# An antibody Fv against a Methanocalculus zinc-binding protein

Target, a zinc-binding protein from Methanocalculus (possibly one domain of it): MSYTIITCSGISNTGKLTTRSAALLYQRCAGEIDCCIPATRECEVIDEVLRHTEELLILDGCTDCCALKKIHHLQRRPDHHIIATECGIVKNGMKEPTFSEIEELTAVIQKRIKRG

Starting antibody Fv: VH: EVQLQQSGPELVKPGASVKVSCKASGYTFTSANLYWVKQNHGESLEWIAYIYPIADVAFYNQKFQGKATVTLDKSSSTAFMHLNSLTSEDSAVYYCARDDDDDDFWGQGTLVTVSA VL: QAVVTQESALTTSPGETVTLTCRSSTGAVANEYTVNWVQEKPDHLFSGLIGVDNNRFPGVPARFSGSLTGDKAVLTITGAQTEDEAIYFCALDDGNHLVFGGGTKLTVL

Predicted complex (target, then binder):
């Protein structure tokens, strides 16, 4: 299966974490991850990506769920939804995410993708 | 222990509306997703809507767009489904179900009978 | 929208192995759908059996197993018991829509 990851990509540490973890996964998992795109992109761009999407993973930084709400507006149900703060990562202002946090979130995502 | 307790049977006239409730207990309401199912005469099942309580959003089967509306009350851990403009074809048993990665629990069902 | 097809009824005996099948009108099931299996017992008692990657849900007896074979999903009951008499639904989820099969009524005599 091939995945599109849509990220919250907000300015908080957990929002930045979604961007950084998706980018790392895209580099590591060629052939499994076809596309990573931030939810902040224009609806028309996201719609075009979704037309070619087999599996959709939504990656939100916190329970504000900006990415999920964007996809809900576009009427596409995700195959997976992951929230960084629900995985034990603490929201901490606009600080840069640590390597440990990036590795932790990417591990959660990889486990979810392998399960289907 | 996880439970989904649904409201009791409804007998209503054509053109009326009904509101079915589903009260969750035994888990954190926002930690799992919910969906609604219609069981028709002849025992076939149809998916109505899928709900993300954490974000308070719902995705609908297009067949039920305009017929069904789901809402949540996080403070009472209760989901509601409103069915409008009832006809005899809406007579069915309606279920709420919890969708969790590791488990799937169903409510006891709510009989709705639409009779002239 | 896909039509999901199951056997309408099957009869087995205690101790026998029985297989229930689930097919999509779109042809392929493996790699196209997430498959769930649900049991309905008398008085509208629904219980999940099998979920993602054919994982058995907690409390589901080991005699229930799921598999994907080419164009179909299969529920196998190895050593059926009288309490297994029920209606079994498969649900195919393509990410946008969840579609149930018509259900298989299993009789254990």
């Amino acid at each position: 299966m091939s995945y599109t990851i849509i990220t919250c990509s907000g300015i908080s540490n957990t929002g930045k974490l979604t961007t950084r973890s998706a980018a790392l996964l895209y580099q590591r998992c060629a052939g499994e991850i076809d596309c990573c795109i931030p939810a902040t992109r224009e609806c028309e761009v996201i719609d075009e990506v979704l037309r070619h999407t087999e599996e959709l993973l939504i990656l939100d930084g916190c329970t504000d769920c900006c990415a999920l709400k964007k996809i809900h507006h576009l009427q596409r149900r995700p195959d997976h939804h992951i929230i960084a703060t629900e995985c034990g990562i603490v929201k901490n202002g606009m600080k840069e995410p640590t390597f440990s946090e990036i590795e932790e979130l990417t591990a959660v995502i990889q486990k979810r993708i392998k399960r289907g | 222990e996880v439970q989904l307790q649904q409201s009791g049977p409804e007998l209503v006239k054509p053109g009326a509306s009904v509101k079915v409730s589903c009260k969750a207990s035994g888990y954190t309401f926002t930690s799992a997703n919910l969906y609604w199912v219609k069981q028709n005469h002849g025992e076939s099942l149809e998916w109505i809507a899928y709900i993300y309580p954490i974000a308070d959003v719902a995705f609908y089967n297009q067949k039920f767009q305009g017929k069904a509306t789901v809402t949540l009350d996080k403070s009472s851990s209760t989901a509601f489904m409103h069915l409008n403009s009832l006809t005899s074809e809406d007579s069915a048993v309606y279920y709420c179900a919890r969708d969790d990665d590791d488990d799937d629990f169903w409510g006891q069902g709510t009989l709705v009978t639409v009779s002239a | 929208q896909a039509v999901v097809t199951q056997e309408s009824a099957l009869t087995t005996s205690p101790g026998e192995t029985v297989t229930l099948t689930c097919r999509s009108s779109t042809g392929a099931v493996a790699n196209e759908y997430t498959v769930n299996w649900v049991q309905e017992k008398p008085d509208h008692l629904f219980s999940g059996l099998i979920g993602v990657d054919n994982n058995r849900f907690p409390g589901v007896p080991a005699r229930f197993s799921g598999s994907l074979t080419g164009d179909k999903a299969v529920l196998t009951i190895t050593g059926a018991q009288t309490e297994d008499e029920a209606i079994y639904f498969c649900a195919l989820d393509d990410g946008n829509h969840l579609v149930f099969g018509g259900g298989t009524k299993l009789t254990v005599l």

Heavy-chain residues carry the prefix H:, light-chain residues carry L:, and residues without a prefix belong to the target. Numbering runs sequentially along each chain, not by an antibody scheme. All structures and all gains or losses in binding were computed, and none was checked by experiment.

The site combined a helical face bearing Leu68 and His72, the following loop from Gln75 to Asp79, a patch formed by Thr63, Cys65, Ile83 and Glu86, and Arg115 near the C-terminus. In the starting model, CDR-H2 covered the patch and the helical face and reached the loop. CDR-L3 met Arg77, while CDR-H3 and CDR-L2 approached Arg115. Each mutant was made from the current lead and compared with it, beginning with the starting Fv.

## CDR-H2 and the acidic residues of the light chain

The H:Y52R mutant was expected to be a weaker binder than the starting Fv. H:Tyr52 had rested against Leu68 and Pro78, nonpolar residues that suit an aromatic ring. The mutant could not be placed reliably on the target, so its contacts were unknown. A flexible, charged arginine was plausibly a poor substitute for the ring on this surface.

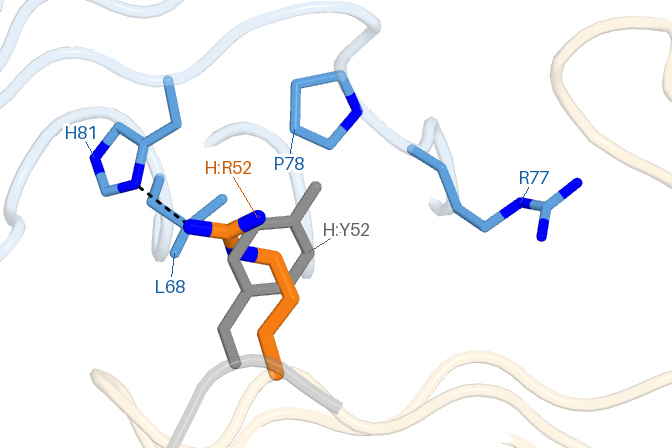
H:Y52R beside target Leu68, Arg77, Pro78 and His81, with the old side chain in gray, the new one in orange and target residues in blue. These views use one predicted model apiece and draw its polar contacts as dashes; the text counts only contacts that most of the models share.

L:D53F, in CDR-L2, was expected to reduce affinity. L:Asp53 had lain against Arg115, and the phenylalanine mutant gave no dependable model of the complex. Although the aspartate had not formed a salt bridge, an acid may have suited this basic neighborhood better than a bulky hydrophobic ring.

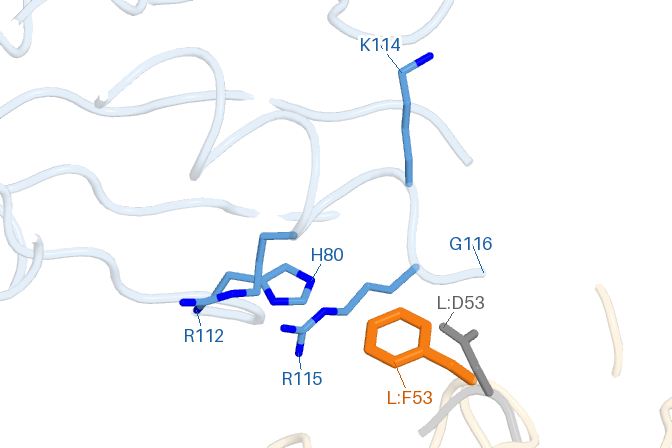
L:D53F with target His80, Arg112, Lys114, Arg115 and Gly116.

When H:I54E was combined with L:D93S, the modelled interface deteriorated. H:Ile54 had sat against Thr63, Ile83 and Glu86, and L:Asp93 had formed a salt bridge with Arg77. The mutant's binding mode was uncertain. A glutamate could have been repelled by Glu86, and serine could not supply the charge for the salt bridge, but the pair did not reveal how much each mutation cost.

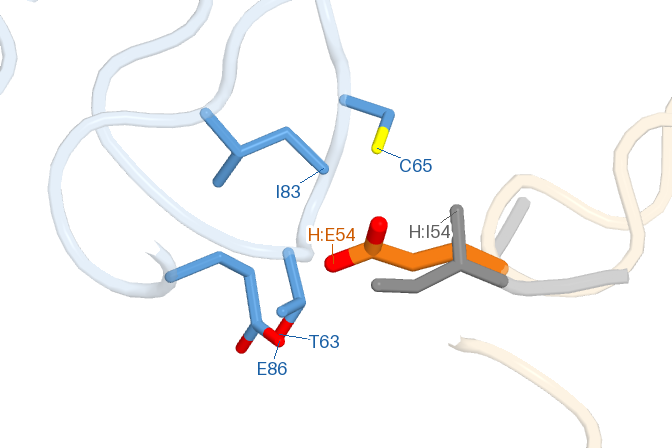
H:I54E, laid onto the earlier design's pose, with target Thr63, Cys65, Ile83 and Glu86.

The double mutant H:Y52I with H:V57N was expected to bind more weakly. Both original residues had touched Leu68, with H:Tyr52 also reaching Pro78 and H:Val57 reaching His72. No trustworthy arrangement emerged for the mutant. Shrinking one side chain and making the other polar may have left Leu68 poorly covered, though either change could have been responsible.

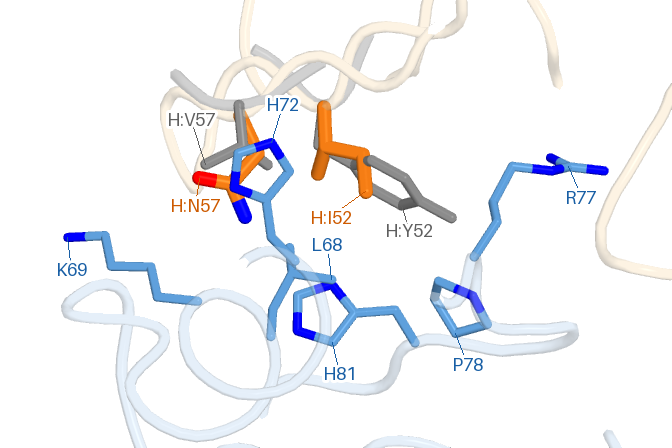
H:Y52I and H:V57N, laid onto the earlier design's pose, with target Leu68, Lys69, His72, Arg77, Pro78 and His81.

On its own, H:V57N was expected to reduce affinity. The valine had fitted against Leu68 and His72, whereas the asparagine mutant had no well-defined position on the target. Asparagine is similar in size but polar, which suggested that this spot preferred a compact nonpolar group. Since this mutation was harmful alone, the preceding pair said little about H:Y52I. The starting Fv remained the current lead.

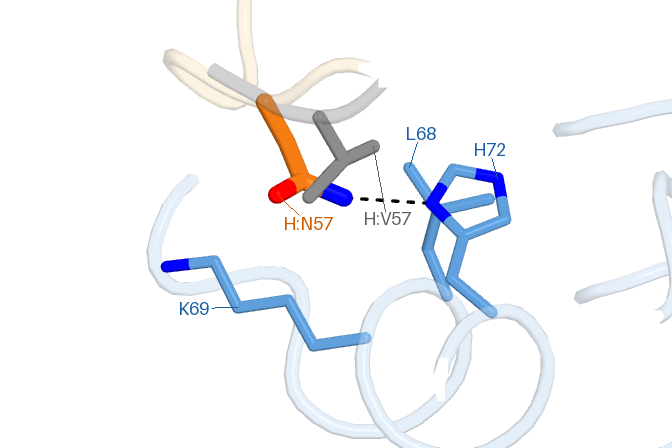
H:V57N with target Leu68, Lys69 and His72.

## Around the Arg77 loop

With L:L98I, in CDR-L3, the modelled interface improved. L:Leu98 had made no consistent contact with the target, and the isoleucine only grazed Arg77. So light a contact hardly explained the gain, although branching nearer the backbone might have helped to shape the CDR. This mutant became the current lead.

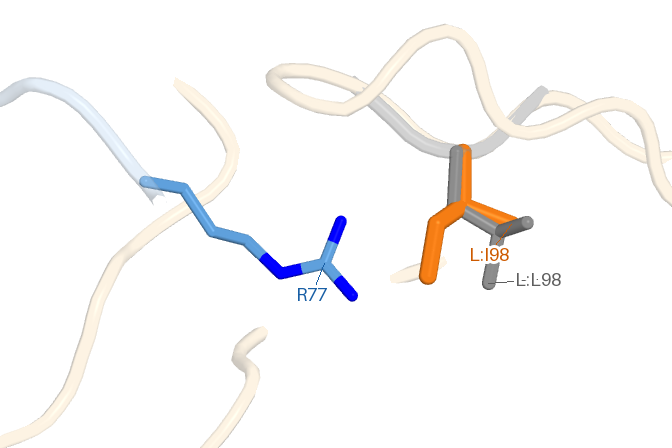
L:L98I with target Arg77.

H:F59M together with L:D94N was expected to be a much weaker binder. H:Phe59 had spanned the helix and loop, touching Leu68, His72, Arg76, Arg77 and Pro78, while L:Asp94 had only brushed Asp79. The mutant could not be modelled on the target with confidence. Losing the broad ring seemed the likelier cause, but the two mutations were not separated.

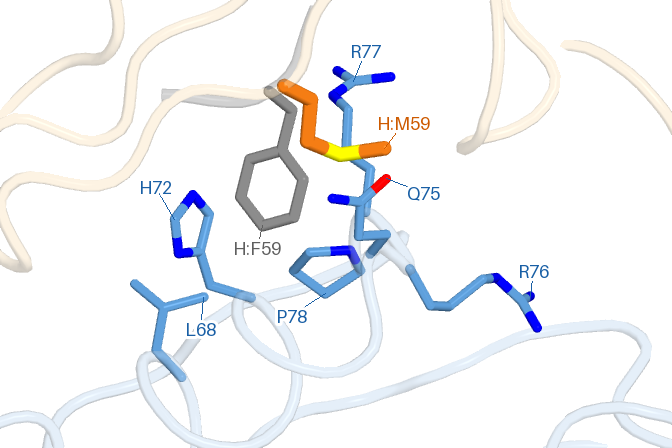
H:F59M, laid onto the earlier design's pose, with target Leu68, His72, Gln75, Arg76, Arg77 and Pro78.

L:G95K was expected to enhance affinity. The glycine had made a backbone hydrogen bond to Arg77, and the lysine instead lay along Arg77 and Asp79. This brought like charges together at Arg77, while H:Val57 lost contact with Leu68 and H:Phe59 with both Leu68 and Pro78. The added surface against the loop, perhaps helped by the negative charge of Asp79, apparently outweighed those costs. The lysine was carried forward alongside L:Ile98.

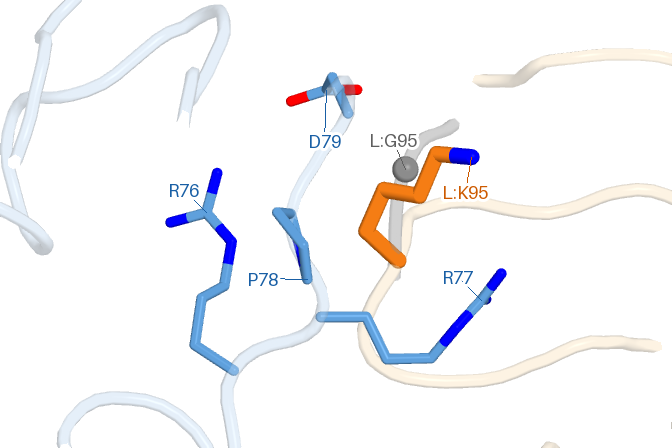
L:G95K with target Arg76, Arg77, Pro78 and Asp79.

The modelled interface deteriorated with H:Y50W. Tyrosine and tryptophan at this CDR-H2 position both rested against Arg77. In the mutant, H:Val57 regained Leu68, and the charge of L:Lys95 was no longer close to Arg77, so the contacts offered no clear reason for the loss. The larger ring may simply have fitted less well, and the tyrosine was kept.

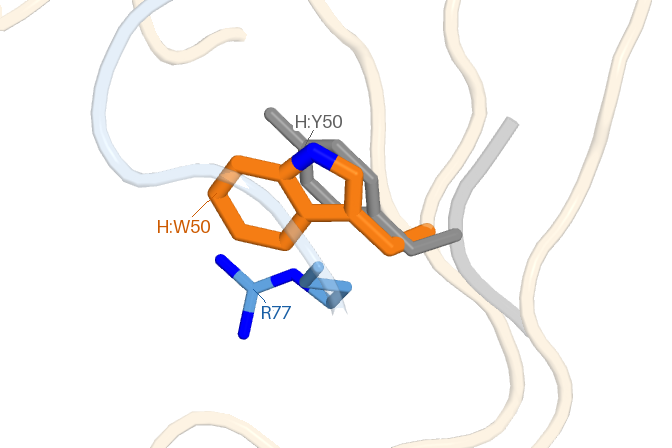
H:Y50W with target Arg77.

## The rim of the site and the helix-loop junction

L:V52M was expected to leave affinity about the same. In CDR-L2, L:Val52 had made only glancing contact with the terminal Gly116, and the methionine found no lasting partner. The position seemed too peripheral for this exchange to matter, and the current lead stayed as it was.

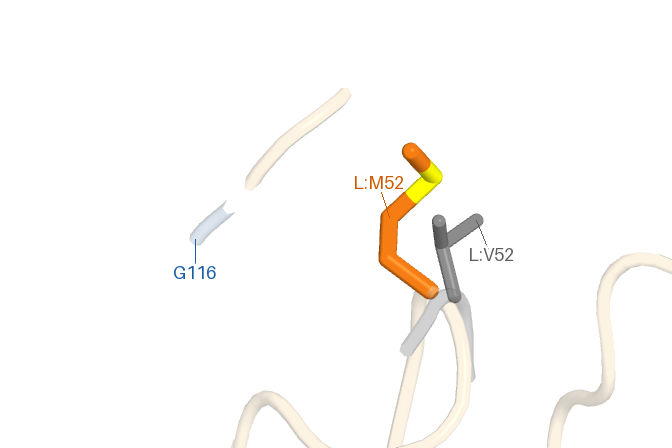
L:V52M with target Gly116.

The mutant carrying H:D104E and L:N96R was expected to be a stronger binder. Neither acid at H:104, in CDR-H3, engaged the target consistently. L:Asn96 had skimmed Gln75 and Arg76, whereas the arginine lay against Arg76 despite their like charges, and L:Ile98 settled more fully against Arg77. Arginines can stack through their flat guanidinium groups, which may have helped here. The contact changes were in CDR-L3, but neither mutation was tested alone, and both passed into the current lead.

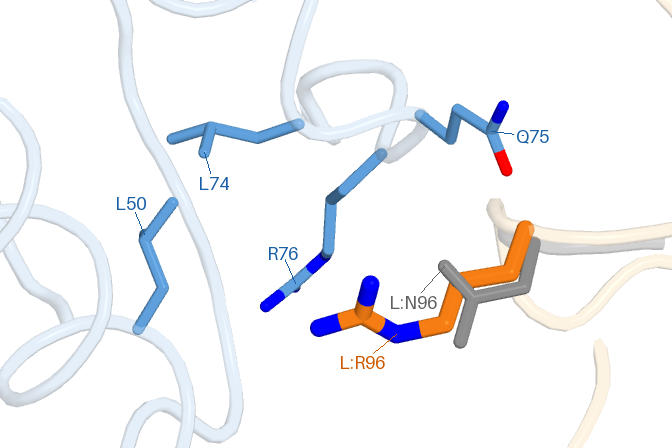
L:N96R with target Leu50, Leu74, Gln75 and Arg76.

H:F59L was expected to weaken binding. In the current lead, H:Phe59 touched Leu68, Ile71, His72, Gln75, Arg76 and Arg77, and leucine kept only His72, Gln75 and Arg77. H:Tyr52 also lost Pro78, and a new hydrogen bond from L:Arg96 to the Gln75 backbone did not compensate. In keeping with the earlier methionine mutant, hydrophobicity alone seemed insufficient: the junction appeared to need the breadth of a ring.

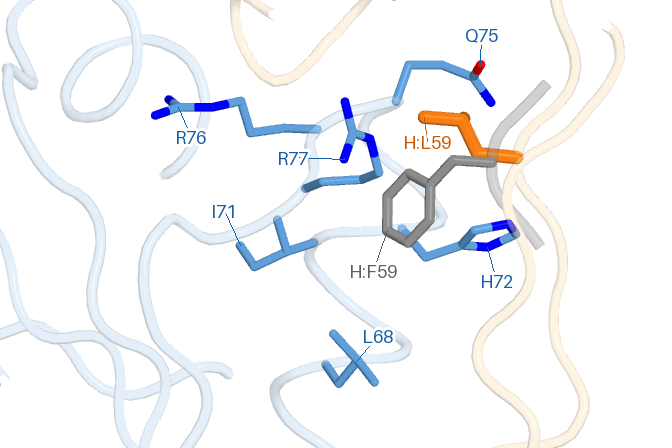
H:F59L with target Leu68, Ile71, His72, Gln75, Arg76 and Arg77.

With H:D102A, the modelled interface was essentially unchanged. This CDR-H3 aspartate had formed a salt bridge with Arg115 in the starting Fv, but it had no persistent contact in the current lead, and neither did alanine. The bridge therefore looked intermittent and dispensable in this background. The aspartate was retained.

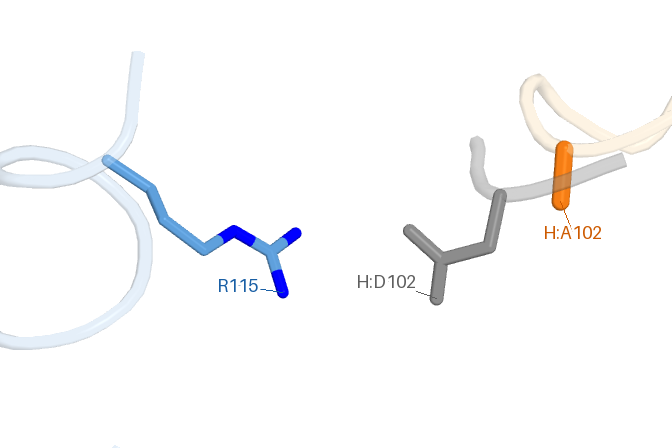
H:D102A with target Arg115.

## His72, Arg77 and the C-terminal end

H:A58I was expected to enhance affinity. Both alanine and isoleucine hydrogen-bonded to His72 through their backbone, and the larger side chain gained no target contact. The contacts thus left the gain unexplained, though a β-branched residue might have steadied this stretch of CDR-H2. The mutant became the current lead.

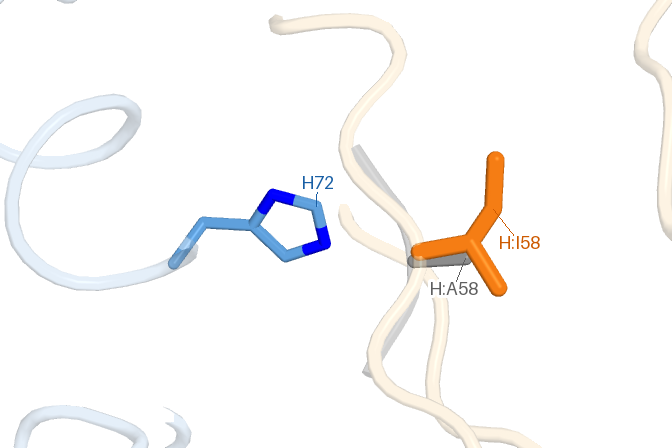
H:A58I with target His72.

The L:D53E mutant was expected to bind about as well as the current lead. The aspartate now only brushed Arg115 and Gly116, and the longer glutamate rested against Gly116. Set beside the loss with phenylalanine, this suggested that the position accepted either acid but gained nothing from extra reach. The mutation was not adopted.

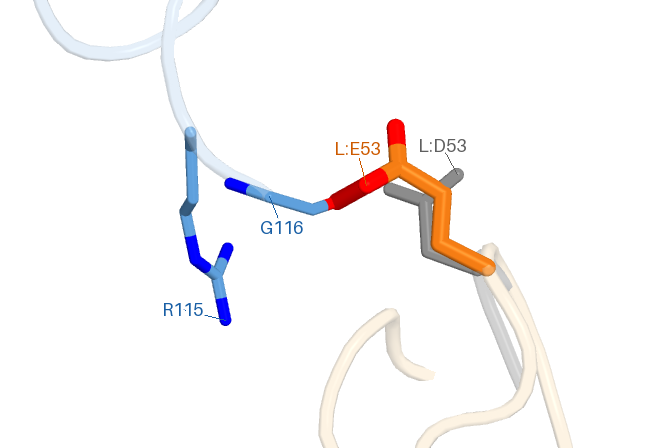
L:D53E with target Arg115 and Gly116.

With L:D93G, the modelled interface deteriorated sharply. The salt bridge to Arg77 disappeared, leaving glycine scarcely in contact. H:Tyr50 and H:Tyr52 also lost Arg77, and H:Phe59 lost Gln75. New contacts of H:Phe59 with Pro78 and L:Asp53 with Arg115, plus a backbone hydrogen bond from L:His97 to Arg77, did not make up for this. The aspartate probably held Arg77 in place against the tyrosines, a reading consistent with the earlier mutant containing L:D93S.

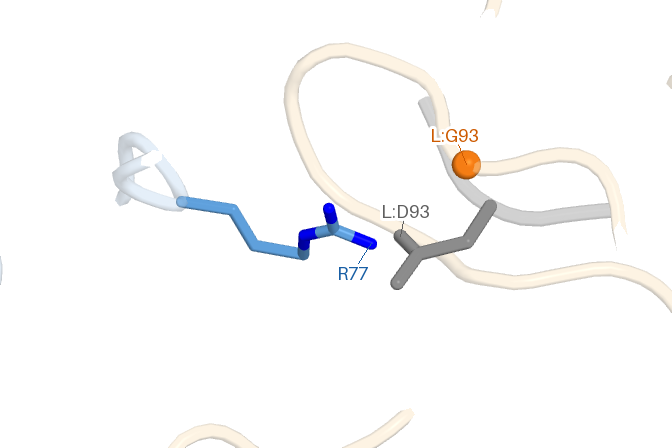
L:D93G with target Arg77.

Combining H:V57Y with H:D102E was expected to reduce affinity greatly. The salt bridge from H:102 to Arg115, present again in the current lead, survived with glutamate. H:Val57 had touched His72, and the tyrosine added a hydrogen bond to it and contact with Leu68. However, H:Ile58 lost its backbone hydrogen bond to His72, H:Phe59 lost His72, and H:Tyr52 lost Pro78. The bulky ring may have displaced its neighbors, although its effect was not isolated. Neither mutation was kept.

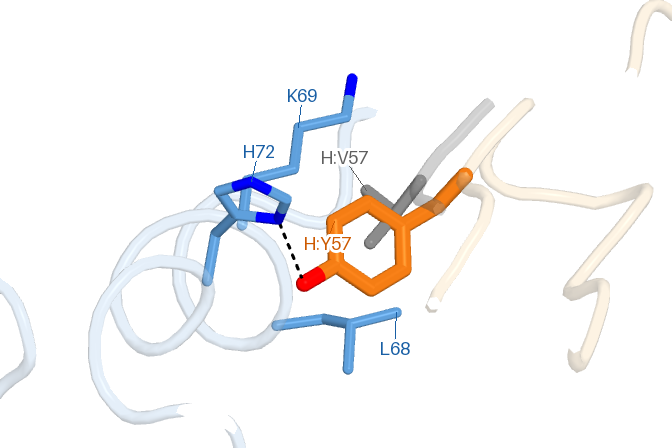
H:V57Y with target Leu68, Lys69 and His72.

## The assembled interface

The best design overall was the lead obtained with H:A58I, which also carried H:D104E, L:G95K, L:N96R and L:L98I. It was expected to be a much stronger binder than the starting Fv, and its interface was modelled with confidence.

Final Fv: VH: EVQLQQSGPELVKPGASVKVSCKASGYTFTSANLYWVKQNHGESLEWIAYIYPIADVIFYNQKFQGKATVTLDKSSSTAFMHLNSLTSEDSAVYYCARDDDDDEFWGQGTLVTVSA VL: QAVVTQESALTTSPGETVTLTCRSSTGAVANEYTVNWVQEKPDHLFSGLIGVDNNRFPGVPARFSGSLTGDKAVLTITGAQTEDEAIYFCALDDKRHIVFGGGTKLTVL

In this model, L:Lys95 lay along Arg76, Arg77 and Asp79 and made a backbone-to-backbone hydrogen bond with Arg77. L:Arg96 rested against Arg76 and hydrogen-bonded to the Leu74 backbone, while L:Ile98 joined the side chains surrounding Arg77.

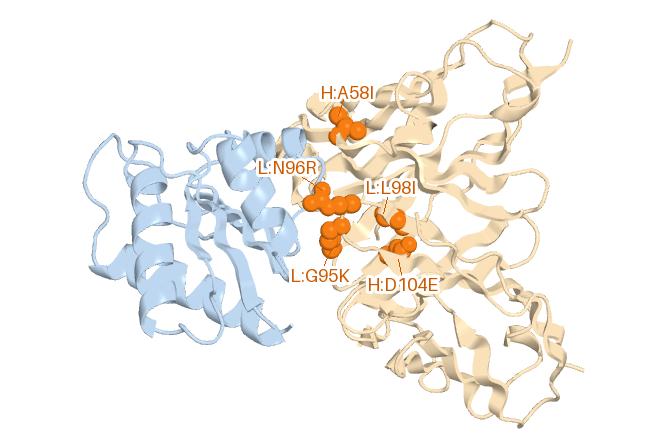
The whole final complex, with the target in pale blue, the binder in pale orange and side chains that differ from the start as orange spheres.

## What the target wants from a binder

The predictions favored an interface centered on Arg77, with aspartate at L:93 to pair with its charge, tyrosines at H:50 and H:52 against it, and isoleucine at L:98 alongside. Long side chains suited the rest of that loop, namely lysine at L:95 and, with the caveat that it arrived with H:D104E, arginine at L:96. Nearby like charges did not rule these out.

Around His72, the models favored phenylalanine at H:59, a small nonpolar valine at H:57, and isoleucine at H:58 with its backbone hydrogen bond intact. H:Ile54 and H:Ala55 covered the Thr63, Cys65 and Ile83 patch, though neither was tested alone. The Arg115 end appeared more forgiving, accepting either acid at L:53, methionine at L:52 and alanine at H:102.

The changes to avoid, on these predictions, were removing the acid at L:93, giving up the rings at H:52 or H:59, enlarging H:50, placing phenylalanine at L:53, and making H:57 polar or, probably, bulky. A new contact was of little use when it came at the expense of the existing hold on His72 or Arg77.